The target is the twitching motility protein PilT from Pseudomonadota: MRVVVDTNVLLSGLMYPTSTPGRIVAAWRNAAFELVLTRAQLTEIARVLSYPKIARVLCWDPDQSERFLKQLYLRSVMVPLPESLPAEVPADPDDSPILSSLLVARAEYLVTGDSDLLALKDRYPILAPQAFVALL

The starting nanobody, numbered sequentially rather than by an antibody scheme: QLQLVESGGGLVQAGGSMRLSCAASRNIESYIMGWHRQAPGKQRELVAKILDDEAVYADSVKGRFTISRDNTKNTVYLQMNSLKVEDTAVYYCAALDVLRIEEYWGQGTQVTVSS

This is the structural model for those sequences.
């Protein structure tokens, strides 16, 4: 099962392991689904993990951050996005790339807490984190 | 810059075996190394990737292909067994520097599987 997960859900899951996002990250670590990533998501995760405040919350040194990023890349389906995105989010165009990754990767779900994306659930297989966890 | 050179490709009959090699111009220990392939008229697809001793395979090659690496020789291998006509493609070696989010690619080696 291929799943696109919003970057904020992944980051929240790392910082708060007992949360609903945390259960999604744990399911990924246990190979319950194939995580789809774009280079933009990987770049953003790398950037956020470099913040001293975030490193303190995680209790990670730089080697642990590097090891996580390597594992994330190794165990994810990397998806290149075309210049002409196949999907648009009219209410928030900045969400168009992640919605497009759902189509390009032929993923079964996009998991997000973003209301603009969730408003499109009648056209796309978009789930809130709690709804996705219920499928695991 | 990291340079990658593939070798070992060629013509092989279906059911046969072939081993590809990828020589790197420097130490590869910190990179995620991988093999991709592109058949005529298709998009490039992942075949296998490896970091340390952990490998990930495309479903189409699981149980038939094995990726391995020798860091002392700066070389990555792809052992391909039980070859099928649909494995016919140009095979590319790739390296990812995760810290810089940079990819390095070889020029490719042709593998042709005849029935």
């Amino acid at each position: 099962m291929r799943v696109v997960v919003d970057t904020n859900v992944l980051l929240s899951g790392l910082m708060y392991p007992t949360s609903t996002p945390g259960r999604i990250v744990a399911a990924w670590r246990n190979a319950a689904f194939e995580l789809v990533l774009t280079r933009a998501q990987l770049t953003e995760i790398a950037r956020v993990l470099s913040y001293p405040k975030i490193a303190r919350v995680l209790c990670w040194d730089p080697d642990q951050s590097e090891r996580f990023l390597k594992q994330l890349y190794l165990r994810s389906v990397m998806v290149p996005l075309p210049e002409s995105l196949p999907a648009e989010v009219p209410a928030d165009p900045d969400d168009s790339p992640i919605l497009s990754s759902l189509l390009v990767a032929r993923a079964e779900y996009l998991v997000t807490g973003d209301s603009d994306l969730l408003a499109l659930k009648d056209r796309y297989p978009i789930l809130a984190p709690q709804a996705f966890v219920a499928l695991l | 810059q990291l340079q990658l050179v593939e070798s070992g490709g060629g013509l092989v009959q279906a059911g046969g075996s072939m081993r590809l090699s990828c020589a790197a111009s420097r130490n590869i220990e910190s990179y995620i190394m991988g093999w991709h392939r592109q058949a005529p008229g298709k998009q490039r697809e992942l075949v296998a990737k490896i970091l340390d001793d952990e490998a990930v395979y495309a479903d189409s090659v699981k149980g038939r292909f094995t990726i391995s690496r020798d860091n002392t020789k700066n070389t990555v291998y792809l052992q391909m067994n039980s070859l099928k006509v649909e494995d016919t493609a140009v095979y590319y070696c790739a390296a990812l520097d995760v810290l810089r989010i940079e990819e390095y690619w070889g020029q490719g080696t042709q593998v042709t599987v005849s029935s």

All structures and outcomes here are computed predictions, and none has been tested experimentally.

Problem: What does V98L, in the binder's CDR3, do to the starting design?

Solution: Predicted binding is far weaker, so the start remains the working design. V98 rests against target L69 and K70, whereas the leucine design yields no reliable complex. Leucine is longer and branches farther from the backbone, a shape that may fit this helical surface poorly.

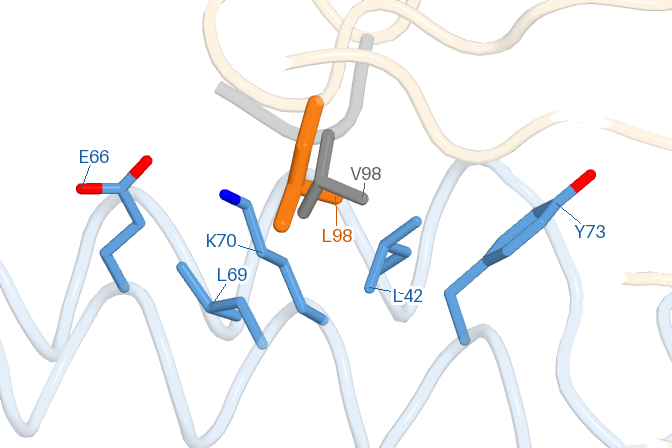
V98L is shown with the old side chain in gray, the new one in orange, and target L42, E66, L69, K70 and Y73 in blue. These views use one predicted model apiece and draw its polar contacts as dashes; the text follows the consensus of the predictions, so the two can differ.

Problem: How does L51I, in CDR2, fare?

Solution: The calculation strongly disfavors it. L51 lies against target K70 and L74, but with isoleucine the binder cannot be placed with confidence. The two side chains are the same size, which points to branching beside the backbone as a possible cause.

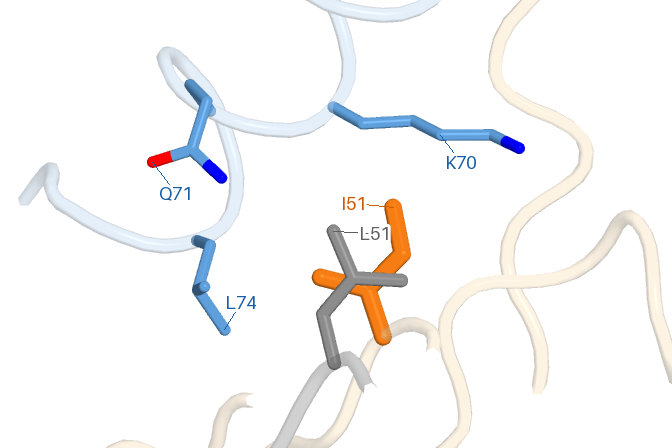
L51I appears beside target K70, Q71 and L74.

Problem: What follows from I32Y, in CDR1?

Solution: Predicted affinity decreases sharply. I32 makes nonpolar contact with target K70 and Y73. The tyrosine design gives no trustworthy structure to inspect, though a large ring with a polar tip may be hard to accommodate here.

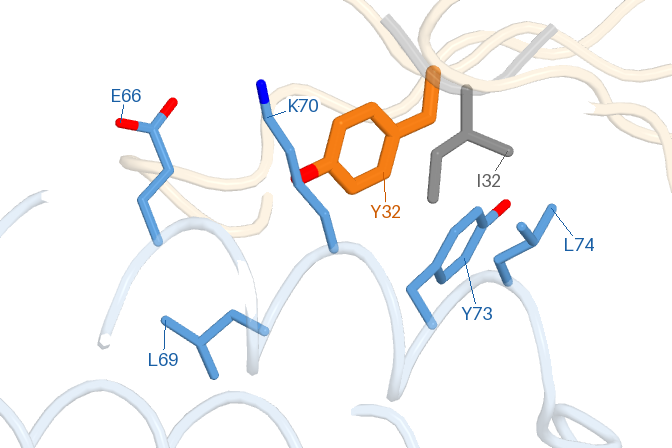
I32Y is drawn with target E66, L69, K70, Y73 and L74.

Problem: How does the calculation treat E54F, in CDR2?

Solution: The edit is heavily disfavored. E54 forms a hydrogen bond with target Q71 and leans on target L74, while the phenylalanine design has no dependable binding arrangement. Losing the carboxylate, adding a rigid ring, or both could be responsible.

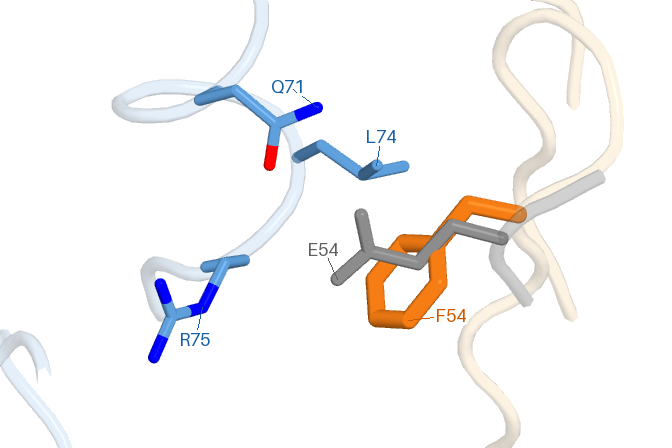
E54F is seen with target Q71, L74 and R75.

Problem: And what of E54M at the same position?

Solution: Predicted binding is weaker, and glutamate stays. Methionine preserves the contact with target L74 but loses the hydrogen bond to target Q71. This suggests that nonpolar packing supplies only part of what glutamate offers.

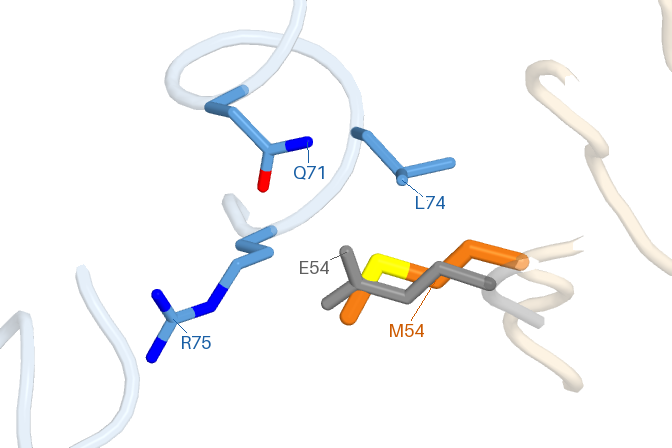
Target Q71, L74 and R75 are drawn around E54M.

Problem: What is the effect of S30P+L51W, in CDR1 and CDR2?

Solution: Predicted affinity increases, and this becomes the working design. P30 keeps serine's hydrogen bond to target K70, which is made through the binder's backbone. W51 lies against target R67 and K70, where leucine met K70 and L74, and binder E54 loses its bond to target Q71. A broad indole may suit the long stems of arginine and lysine, and proline may steady the loop, but neither edit can be credited alone.

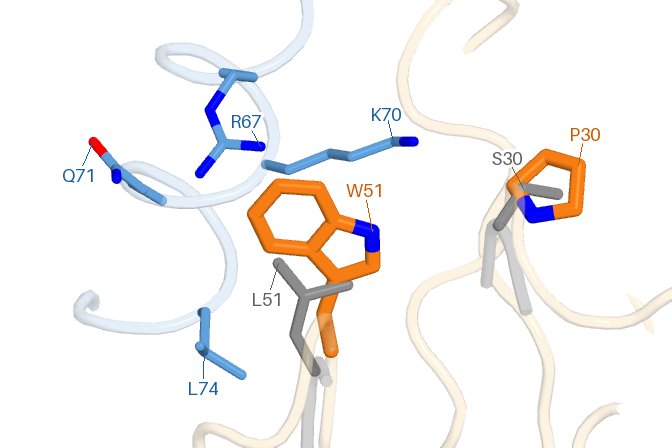
S30P+L51W is shown with target R67, K70, Q71 and L74.

Problem: How does the working design respond to K49L, in CDR2?

Solution: Predicted binding becomes much weaker. K49 donates hydrogen bonds to the backbone of target Y73 and S76, where a helix gives way to a loop. Leucine retains the packing against target Y73 and L74 but cannot make those bonds, and a new contact between binder I101 and target A46 does not compensate. Lysine's amine probably matters because it satisfies carbonyls exposed at the helix end.

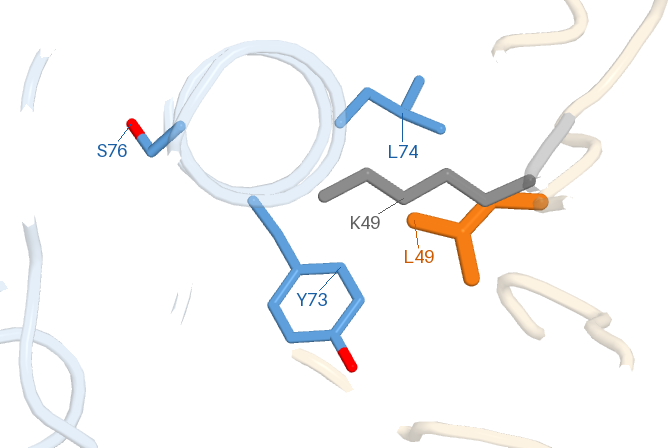
K49L appears with target Y73, L74 and S76.

Problem: What does I50L+E103Y, in CDR2 and CDR3, do?

Solution: Predicted affinity is about the same, and the pair is not carried forward. Either residue at position 50 only grazes target L74. At 103, a salt bridge and packing with target R39 give way to a hydrogen bond and packing with target Y73. One set of contacts may offset the other, although the paired edits leave this uncertain.

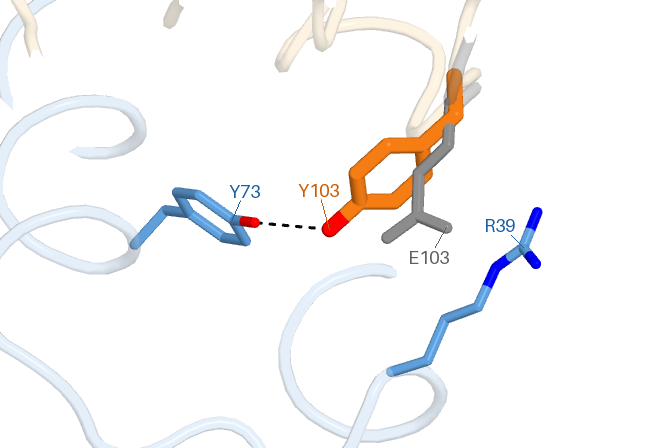
E103Y is drawn with target R39 and Y73.

Problem: What happens with K49F?

Solution: It is strongly disfavored by the calculation, and no convincing complex emerges. A phenyl ring cannot replace lysine's hydrogen bonds to the backbone of target Y73 and S76. As with leucine, the missing amine is a likely cause, perhaps compounded here by bulk.

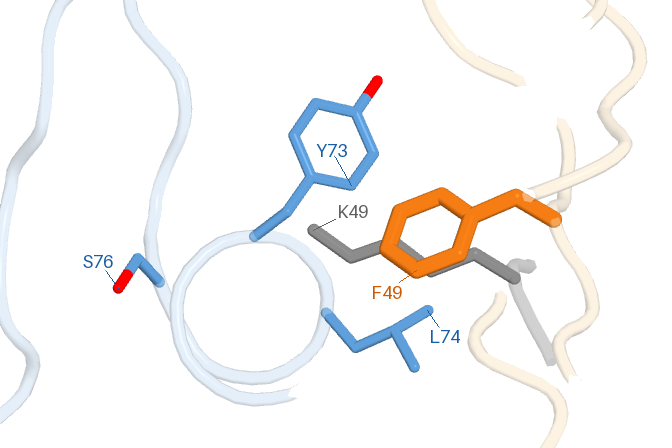
K49F is seen beside target Y73, L74 and S76.

Problem: How does E54W compare with the working design?

Solution: Its predicted binding is far weaker. In the working design, E54 forms a salt bridge with target R75 and touches target L74. Tryptophan keeps only the L74 contact, and binder I101 also loses its packing against target R39. The edit removes a charge pair, and its size may disturb the interface farther away.

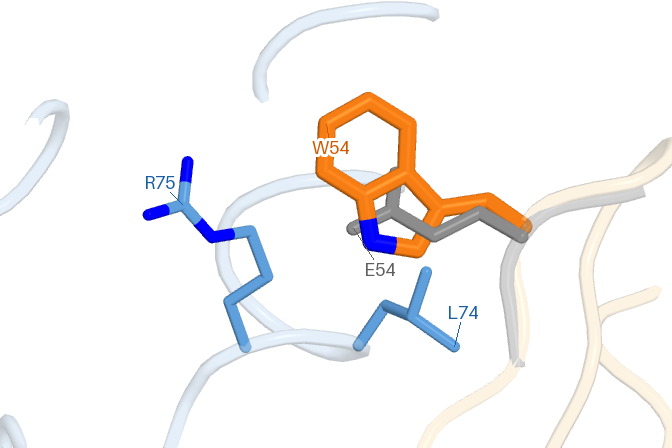
E54W is shown with target L74 and R75.

Problem: What comes of reversing the charge with E54K?

Solution: There is a large decrease in predicted affinity. Lysine merely brushes target Q71 and L74, and the salt bridge to target R75 is gone. A positive charge is presumably unwelcome near that arginine. Together with the uncharged replacements, this suggests that the position needs its acid.

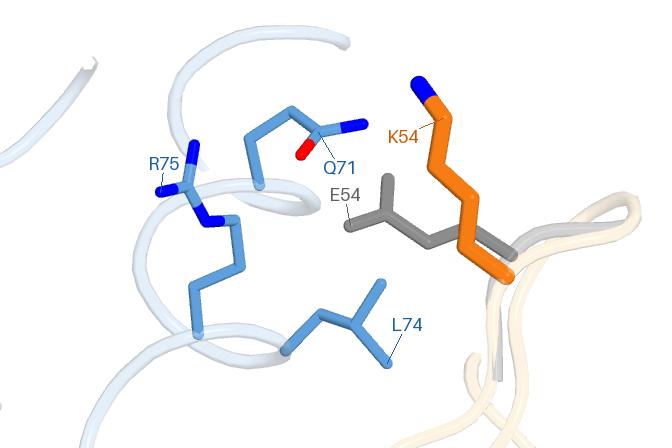
E54K appears alongside target Q71, L74 and R75.

Problem: How does L99V, in CDR3, affect the prediction?

Solution: Predicted binding is essentially unchanged, so leucine stays. Both side chains rest on target E66. The shorter one apparently reaches far enough to do the same job.

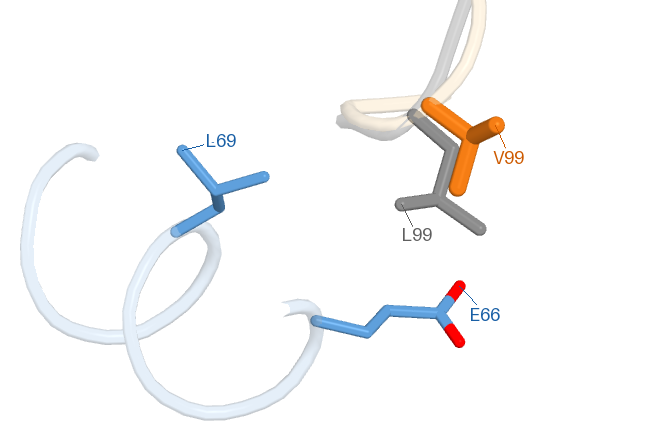
L99V is drawn with target E66 and L69.

Problem: What does the calculation make of V98I?

Solution: The edit is favored and joins the working design. V98 now contacts target L42, L69 and K70, and isoleucine keeps these while also reaching target Y73. Unlike leucine, it adds a carbon while preserving valine's branch next to the backbone. That may let it extend the nonpolar contact without upsetting the existing fit.

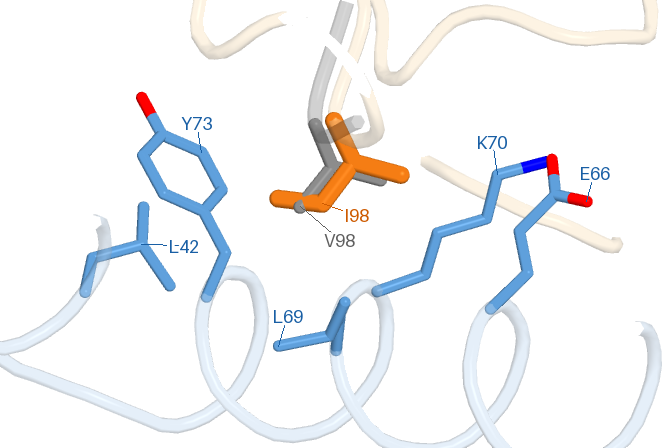
V98I is shown among target L42, E66, L69, K70 and Y73.

Problem: Where does L96F, also in CDR3, lead?

Solution: Predicted binding is stronger, and the edit is carried forward. Leucine touches target Y73, while phenylalanine spans both Y73 and target L42. Binder K49 no longer packs against Y73, but the ring's wider coverage of this hydrophobic patch seems to outweigh that loss.

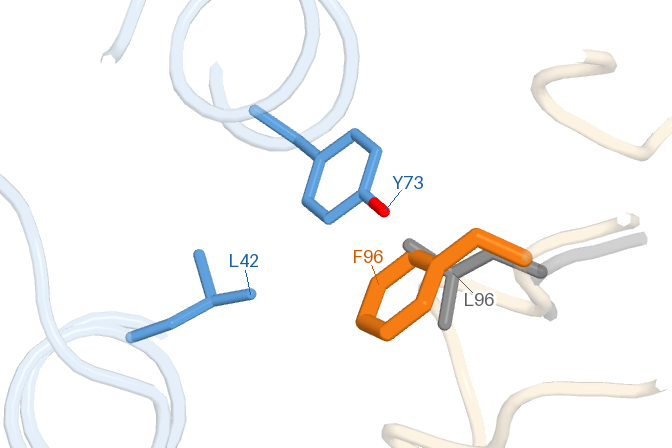
L96F is seen with target L42 and Y73.

Problem: What is the result of P30E, in CDR1?

Solution: Predicted affinity stays about level, and proline is retained. The backbone hydrogen bond to target K70 persists, and glutamate adds a salt bridge to that lysine, while binder D52 gains one with target R67. However, E30 also sits near the negative charge of target E66, and repulsion may cancel the gains.

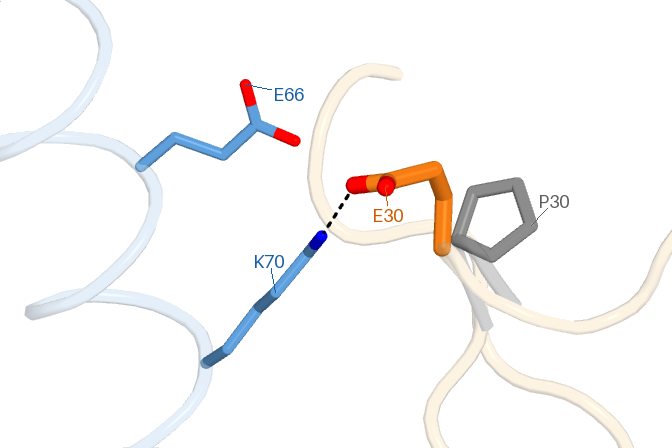
P30E appears with target E66 and K70.

Problem: How does K49R+V56F, both in CDR2, turn out?

Solution: The calculation disfavors the pair, leaving the working design as it is. K49 at this stage bonds to the backbone of target Y73, L74 and S76. Arginine loses the bond to L74, though it adds packing against Y73. F56 keeps valine's contact with target L74 and reaches target R75, while binder D59 comes close to the like-charged target E34. A poorer fit at the helix end or that repulsion could explain the result, but the edits' effects cannot be separated.

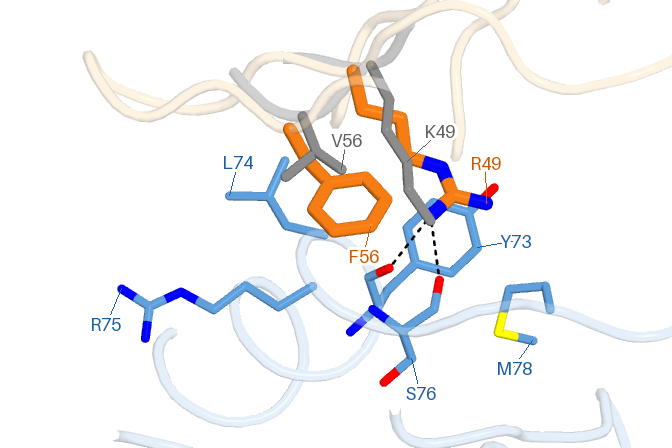
K49R+V56F is drawn with target Y73, L74, R75, S76 and M78.

The best design overall carries S30P+L51W+L96F+V98I. Its interface is modelled with confidence, and its predicted binding is far stronger than that of the start.

Final sequence: QLQLVESGGGLVQAGGSMRLSCAASRNIEPYIMGWHRQAPGKQRELVAKIWDDEAVYADSVKGRFTISRDNTKNTVYLQMNSLKVEDTAVYYCAAFDILRIEEYWGQGTQVTVSS

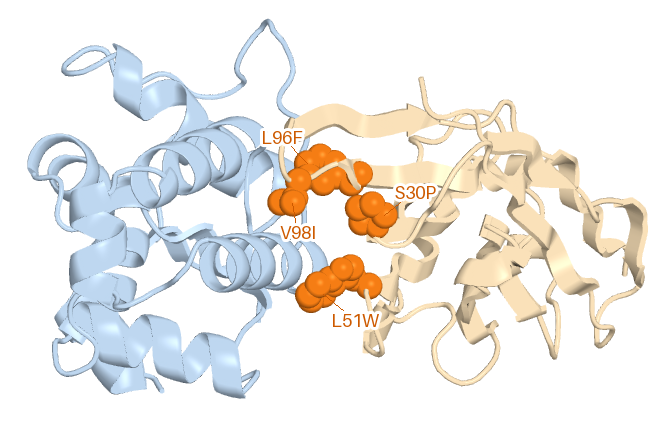
The whole final complex is shown with the target in pale blue, the binder in pale orange, and the side chains that differ from the start as orange spheres.

Against PilT, the predictions favor a binder whose CDR3 covers the hydrophobic patch of target L42, L69 and Y73, with an aromatic ring at 96 and the beta-branched isoleucine at 98. Nonpolar side chains complete the surface: binder I32 meets target K70 and Y73, binder V56 meets target L74, and binder I101 meets target R39 and L42. Tryptophan at 51, lying against target R67 and K70, is favored in combination with proline at 30.

The predictions also favor keeping two charged CDR2 residues: lysine at 49, to bond with the target backbone at the helix end, and glutamate at 54, to pair with target R75. There is more latitude at binder positions 30, 99 and 103, where the alternatives E30, V99 and Y103 (alongside I50L) leave predicted affinity about the same. The edits to avoid are hydrophobic replacements at 49 or 54, a positive charge at 54, tyrosine at 32 and the pair K49R+V56F. Even the seemingly conservative V98L and L51I greatly weaken predicted binding, so on this surface the shape of a side chain appears to matter as well as its hydrophobicity.